Researcher: What surface does this nanobody cover on its target, the probable Fe(2+)-trafficking protein?

Target sequence: MARTVQCIKLGKEAEGLDFPPYPGELGKRIFENVSKEAWAGWLKHQTMLVNENRLNLADARARQYLARQMEQHFFGGGADAAAGYVPPSA

Starting nanobody: EVQLVESGGGLVQPGGSLRLSCAASGFPLLLHIMSWVRQAPGKGLEWIGRIYMYGGTDYNPSLQSLVTISRDNSKNTLYLQMNSLRAEDTATYYCARNDPTSESGFDYWGQGTTVTVSS

A model of the two together, with the target as the first chain:
């Protein structure tokens, strides 16, 4: 019953997400290509990024940074990863 | 630990406006997908909209001109602004945390806050 995807992060078929976790084309790419296991890996990595960079989550630059990091995490510099981002200060 | 507590409901006249709040604890709102959902008396659940991690919103097309979802990350609080309220907007309003790994789509719900629009 659970849908499967060819998970780009795991390199194998695995159980896919139940709905797109992000809006727009990036959300569609994640929904089509990222498994539940790989998504959980991103959430863990996201926590590390917030802590290591001391991100101010009220800051729009921190939000933009996390969105770009998510795209790079799964797709490694795909078409939408070309946008420049200034890393938040530590 | 994860808790969602809605507030701000009550009686409002038709044409009025109301802002509902959802205080979250145990997790940072910014890093999760959150939705508002309502249930009118005797009716099923109606999804109002959601706010995604890092920003971005998506609304039920039939409601999008009347509602705005926002959050205050410093207070870890989600908001639903409702305008031009009508009798059909009478319902219990819930905030809920979406989980894209759950078949139901949600893993935590608040207790709900009741809005009554009296003509």
């Amino acid at each position: 019953m659970a849908r499967t995807v060819q998970c780009i992060k795991l390199g194998k078929e695995a159980e896919g997400l139940d709905f797109p976790p992000y809006p727009g084309e990036l959300g569609k790419r994640i929904f089509e290509n990222v498994s539940k296991e790989a998504w959980a890996g991103w959430l863990k990595h996201q926590t590390m990024l917030v802590n290591e960079n001391r991100l101010n989550l009220a800051d729009a630059r921190a939000r933009q940074y996390l969105a770009r990091q998510m795209e790079q995490h799964f797709f490694g510099g795909g078409a939408d990863a070309a946008a420049g981002y200034v890393p938040p200060s530590a | 630990e994860v808790q969602l507590v809605e507030s701000g409901g009550g009686l409002v006249q038709p044409g009025g406006s109301l802002r509902l709040s959802c205080a979250a604890s145990g997790f940072p709102l910014l890093l999760h997908i959150m939705s508002w959902v309502r249930q009118a008396p005797g009716k099923g659940l109606e999804w109002i909209g959601r706010i995604y991690m890092y920003g971005g919103t998506d609304y039920n097309p039939s409601l999008q001109s009347l509602v705005t979802i926002s959050r205050d990350n410093s207070k870890n609080t989600l908001y639903l602004q409702m305008n031009s309220l009508r009798a059909e907007d009478t319902a219990t309003y819930y905030c809920a945390r979406n989980d894209p790994t759950s078949e139901s789509g949600f893993d935590y719900w608040g207790q709900g806050t009741t809005v009554t629009v009296s003509s």

Modeller: It covers a proline-rich loop, around D18 to P23, and a neighbouring helical surface that includes W39, W42, Q46 and L66, with L57 in another loop. All structures and binding outcomes here are computational estimates, and none has been measured. Numbering is sequential along each chain and follows no antibody scheme.

Researcher: Each step is compared with the best design so far. What about R50→Q with Y54→W, in the binder's CDR2?

Modeller: R50 grazes target F19, while Y54 sits among target Y22, R63, L66, A67 and M70 and hydrogen-bonds to W42 and Q46. Predicted binding is greatly reduced, and no reliable pose emerges. Tryptophan may fit tyrosine's site poorly, though either substitution could be responsible.

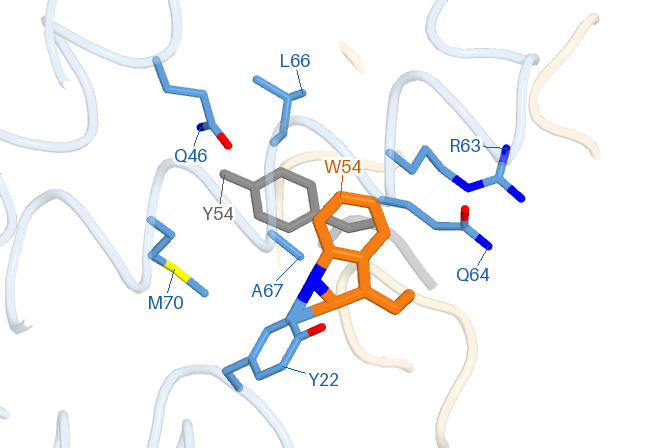
Y54→W near target Y22, Q46 and L66, with the old side chain gray, the new one orange and target residues blue. In every panel, a dashed line is a polar contact in that particular model; the description keeps to bonds found in a majority of the models.

Researcher: And Y52→H with T101→Y?

Modeller: Y52, in CDR2, lies against target P21, Y22 and P23; T101, in CDR3, touches target K36 and makes a backbone hydrogen bond with it. The pair comes out far behind in the prediction, without a dependable pose. Histidine may cover the prolines less well, or tyrosine may crowd K36.

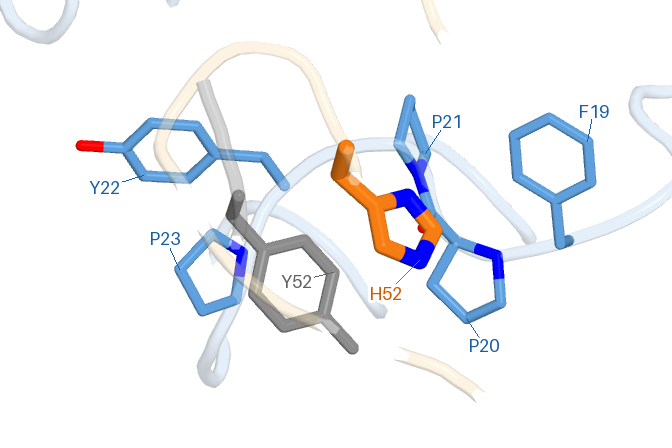
Y52→H beside target P21, Y22 and P23.

Researcher: What happens with L31→Y and Y52→T?

Modeller: L31, in CDR1, touches target Q46 and L57, and Y52 covers the proline-rich loop. This step is predicted to diminish binding sharply. The binder cannot be placed confidently, perhaps through excess bulk at 31 or the missing ring at 52.

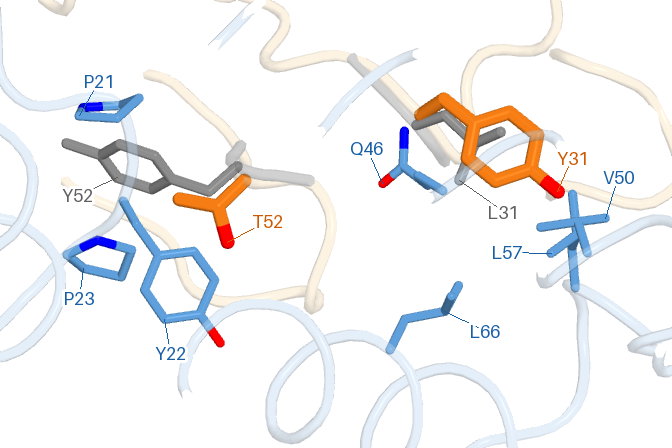
L31→Y and Y52→T laid onto the earlier pose, near target P21, P23, Q46 and L57.

Researcher: How does Y54→Q fare alone?

Modeller: Y54 lodges its ring against the target's helices while bonding to W42 and Q46. The substitution is computed to be unfavorable, and the pose is uncertain. Glutamine can form hydrogen bonds, but probably cannot replace the ring's packing.

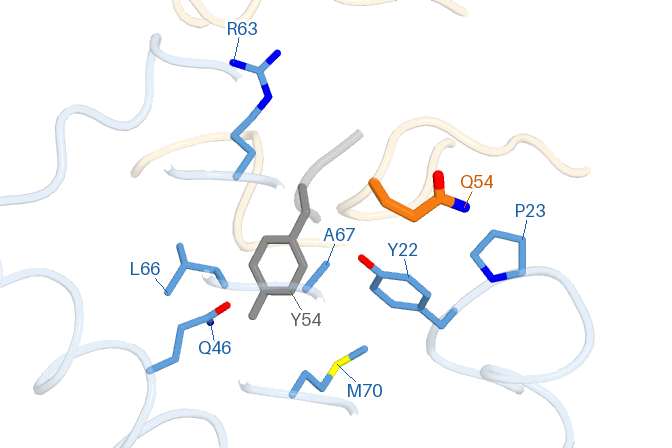
Y54→Q among target Y22, Q46, L66 and M70.

Researcher: And L30→Y with Y54→F?

Modeller: L30, in CDR1, rests on target L57 and R63; Y54 bonds to target W42 and Q46. Predicted binding falls steeply, leaving no trustworthy pose. Phenylalanine lacks the hydrogen-bonding hydroxyl, although the larger residue at 30 could also matter.

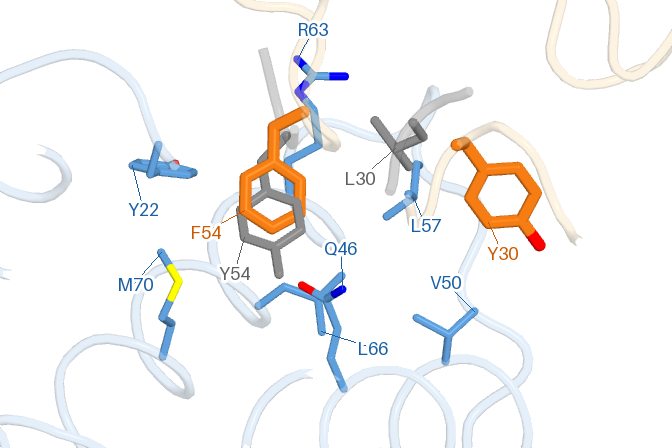
Y54→F and L30→Y near target Q46, L57, R63 and L66.

Researcher: What about Y52→W with E103→R?

Modeller: Y52 contacts target P21, Y22 and P23, and E103, in CDR3, has a backbone hydrogen bond with target D18. Predicted binding is improved, and both substitutions are carried forward. The new residues keep the same partners. A broader ring may cover the prolines better, and arginine may suit the acidic D18 better than glutamate does, but their effects are not separated.

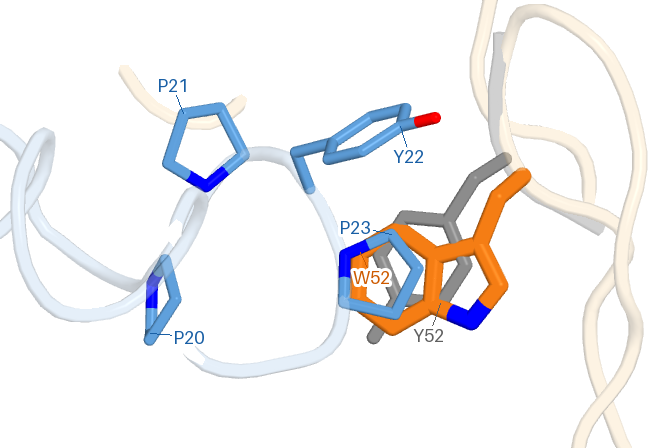
Y52→W against target P21, Y22 and P23.

Researcher: From there, what do W52→Y and Y54→F do?

Modeller: W52 covers the proline-rich loop, and Y54 still bonds to target W42 and Q46. The pair is expected to reduce affinity greatly. No clear pose results, plausibly because it gives up both ring area and a hydroxyl.

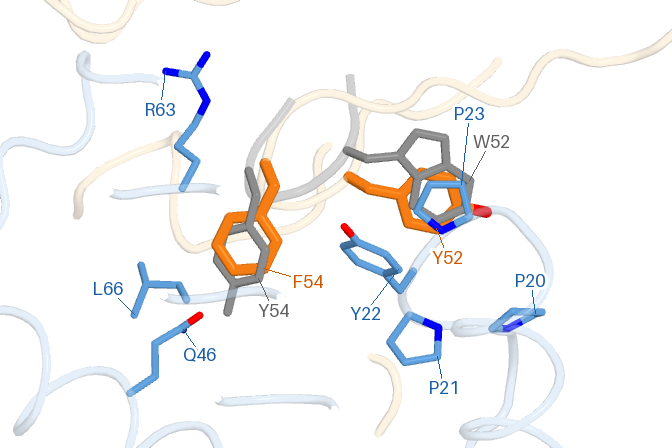
Y54→F and W52→Y near target P21, Y22, P23 and Q46.

Researcher: And W52→M with Y54→T?

Modeller: These rings meet the target's loop and helices respectively, both touching its Y22. Replacing them is computed to be highly unfavorable, with no settled pose. Smaller, nonaromatic side chains probably leave those surfaces poorly covered.

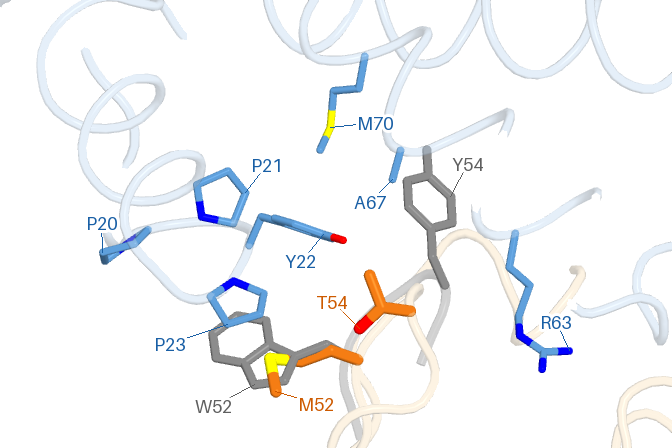
Y54→T and W52→M laid onto the earlier pose, near target P21, Y22, A67 and M70.

Researcher: How about L31→N with T101→S?

Modeller: L31 meets target Q46 and L57, and T101 meets target K36. The variant falls far behind in the prediction and lacks a reliable pose. Both substitutions remove nonpolar surface, which may loosen packing.

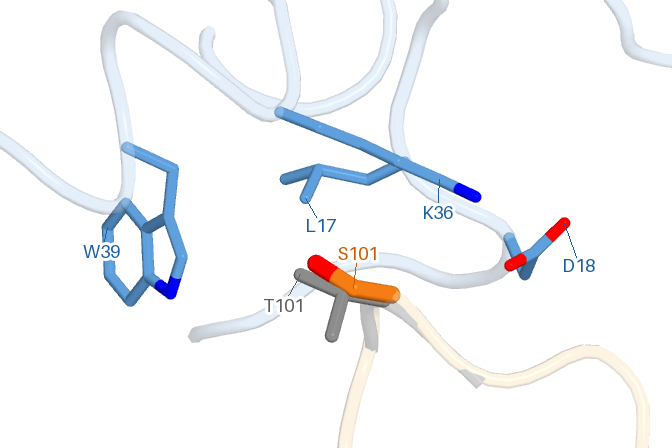
T101→S near target D18, K36 and W39.

Researcher: What follows from P28→I with S102→R?

Modeller: P28, in CDR1, only brushes target L57 at this stage; S102, in CDR3, has a backbone hydrogen bond with target D18. This step is predicted to boost binding, and both substitutions are kept. I28 rests against L57 and R102 retains the bond, while binder framework residue N73 loses contact with target A58. Better hydrophobic contact, more positive charge near D18, or both could explain the gain.

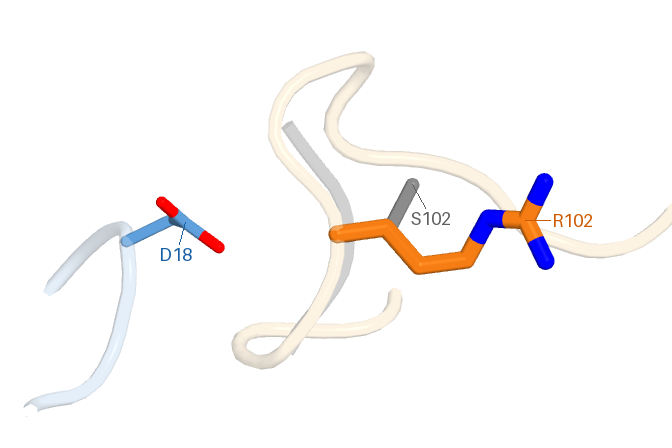
S102→R beside target D18.

Researcher: And Y54→W with P100→D?

Modeller: Y54 lies against the target's helices. P100, in CDR3, nestles among target L17, F19, P21 and W39, with a backbone-to-backbone hydrogen bond to D18. Predicted binding is greatly reduced, and the pose is unresolved. A charge in that hydrophobic patch may be costly, as may extra bulk at 54.

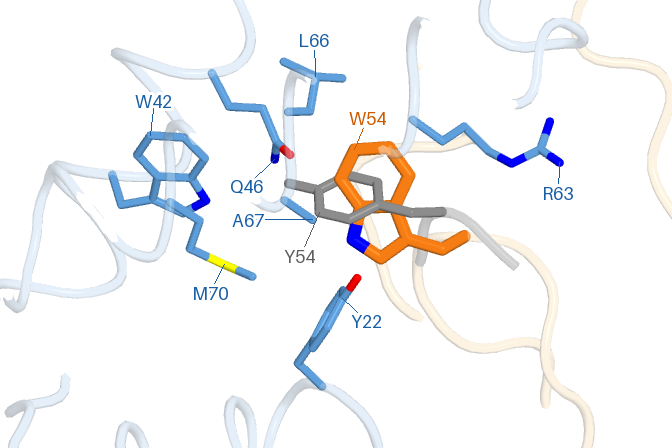
Y54→W among target Y22, W42, Q46 and M70.

Researcher: What does L31→N do by itself?

Modeller: L31 now touches target Q46 and V50. The substitution is expected to reduce affinity sharply, with no dependable pose. Asparagine is similar in size but polar, so this position probably needs hydrophobic contact. That could also account for the earlier result with T101→S.

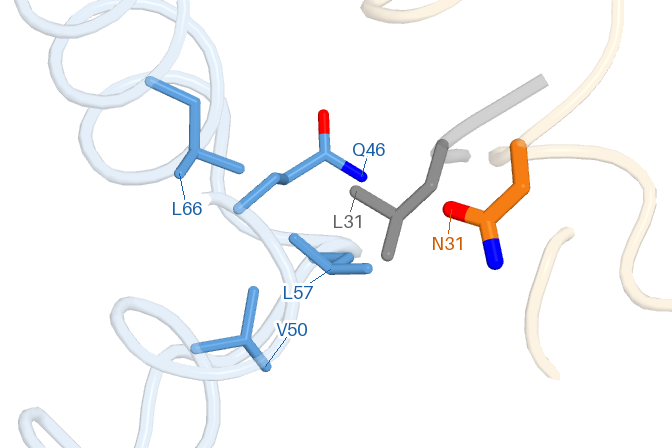
L31→N near target Q46, V50 and L57.

Researcher: And L30→N with P100→Y?

Modeller: L30 leans on target L57 and R63, and P100 sits by target F19 and W39. The pair comes out far behind in the prediction and cannot be placed reliably. Asparagine may sacrifice nonpolar packing, while tyrosine may overfill proline's site.

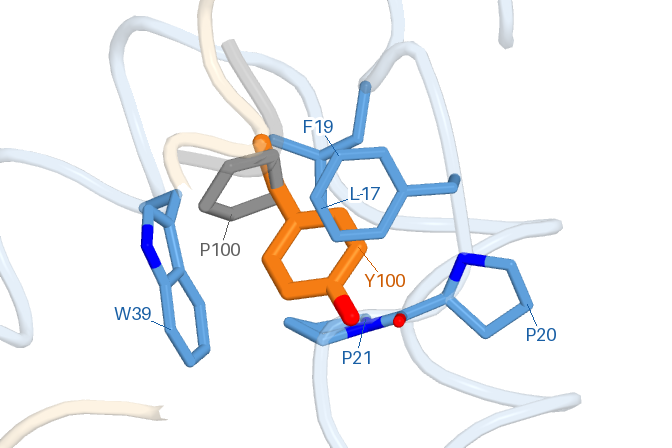
P100→Y laid onto the earlier pose, among target L17, F19, P21 and W39.

Researcher: What about H32→R, in CDR1?

Modeller: H32 has no consistent contact with the target. The substitution is computed to be favorable and is carried forward. R32 just grazes target L43, and binder L31 gains a backbone hydrogen bond with target Q46. Packing is lost between binder Y54 and target Q46, and between binder N98 and target F19. CDR1 may settle differently, but arginine's own contact hardly explains the gain.

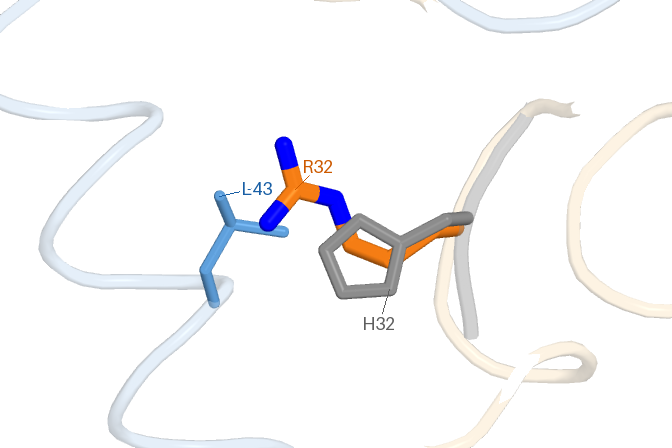
H32→R near target L43.

Researcher: How does W52→I fare?

Modeller: W52 spans target P21, Y22 and P23. Predicted binding is greatly reduced. I52 keeps Y22 and P23 but loses P21, and added contacts at binder L31 and Y54 do not compensate. A broad ring seems important for covering this loop.

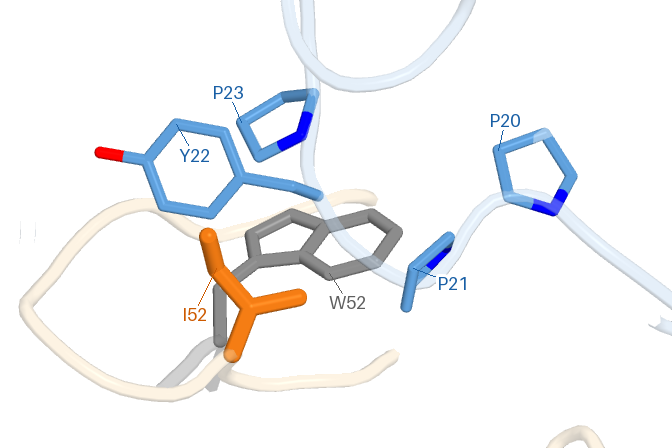
W52→I beside target P21, Y22 and P23.

Researcher: And Y54→F with R103→K?

Modeller: Y54 bonds to target W42 and Q46, and R103 has a backbone hydrogen bond with target D18. The step is predicted to diminish binding greatly. K103 keeps its bond, and F54 still touches target Y22, L66, A67 and M70, but the bonds to W42 and Q46 disappear. The missing hydroxyl is the likelier cause, though it is not isolated.

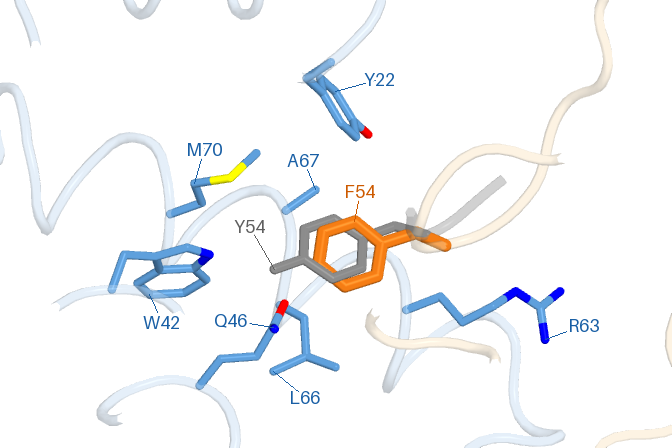
Y54→F among target Y22, W42, Q46 and L66.

Researcher: What do L30→W and P100→W do together?

Modeller: L30 touches target L57 and R63, while P100 sits among target L17, F19, P21 and W39. The pair is computed to be highly unfavorable, and no convincing pose remains. Tryptophan may be too bulky at either site, and losing proline could also loosen CDR3.

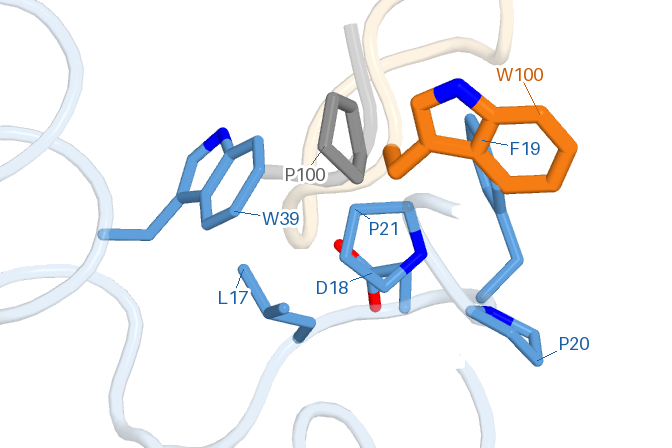
P100→W laid onto the earlier pose, among target L17, F19, P21 and W39.

Researcher: What about N98→D with R103→K?

Modeller: N98, in CDR3, skims target F19, and R103 bonds to target D18. Predicted binding is essentially unchanged, so the best design so far stays. D98 and K103 preserve those contacts. Lysine seems tolerated, which points to Y54→F as the cause of the loss when those two were paired.

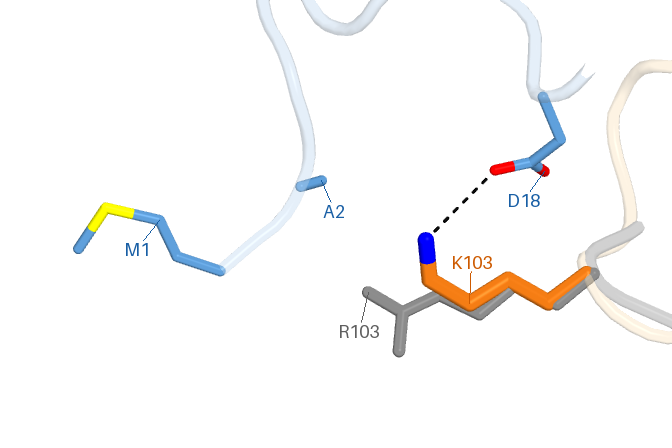
R103→K near target M1, A2 and D18.

Researcher: And Y54→E with P100→Q?

Modeller: Y54 meets target Y22, L66, A67 and M70, and P100 occupies the patch by target F19 and W39. This step is expected to reduce affinity sharply, leaving the pose in doubt. Flexible, polar side chains probably suit these largely hydrophobic sites poorly.

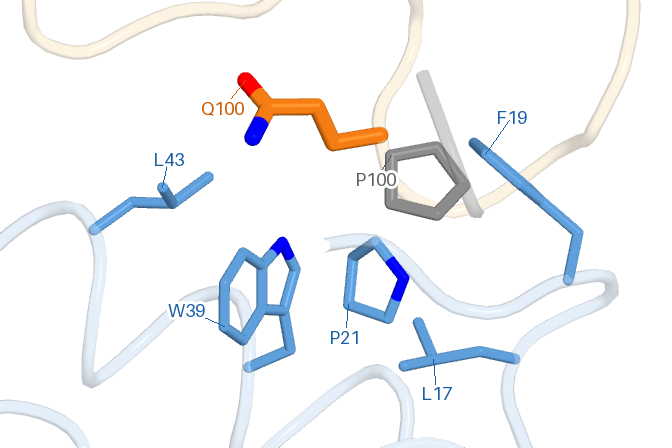
P100→Q among target L17, F19, P21 and W39.

Researcher: Which design ranks highest overall?

Modeller: The one carrying P28→I, H32→R, Y52→W, S102→R and E103→R. It comes out far ahead of the start in the prediction, with a confidently modelled interface.

Final nanobody: EVQLVESGGGLVQPGGSLRLSCAASGFILLLRIMSWVRQAPGKGLEWIGRIWMYGGTDYNPSLQSLVTISRDNSKNTLYLQMNSLRAEDTATYYCARNDPTRRSGFDYWGQGTTVTVSS

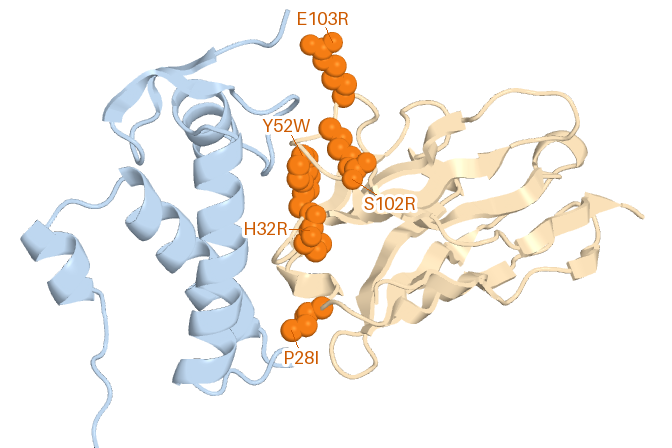
The whole final complex, with the target pale blue, the binder pale orange and the side chains that differ from the start as orange spheres.

Researcher: So what does this target want from a binder?

Modeller: The predictions favor two aromatics in CDR2: tryptophan at 52 across target P21 to P23, and tyrosine at 54, offering both a ring for packing and a hydroxyl for target W42 and Q46. In CDR1 they favor aliphatic side chains at 28, 30 and 31, near target V50 and L57, plus arginine at 32 for less clear reasons. In CDR3 they favor compact proline at 100, backbone hydrogen bonds to target D18 and K36, and possibly positive charge at 102 and 103.

They argue against replacing Y54, shrinking W52 or making L31 polar. Bulky aromatic or polar side chains at 30 and 100 also look best avoided, though that evidence comes only from paired substitutions.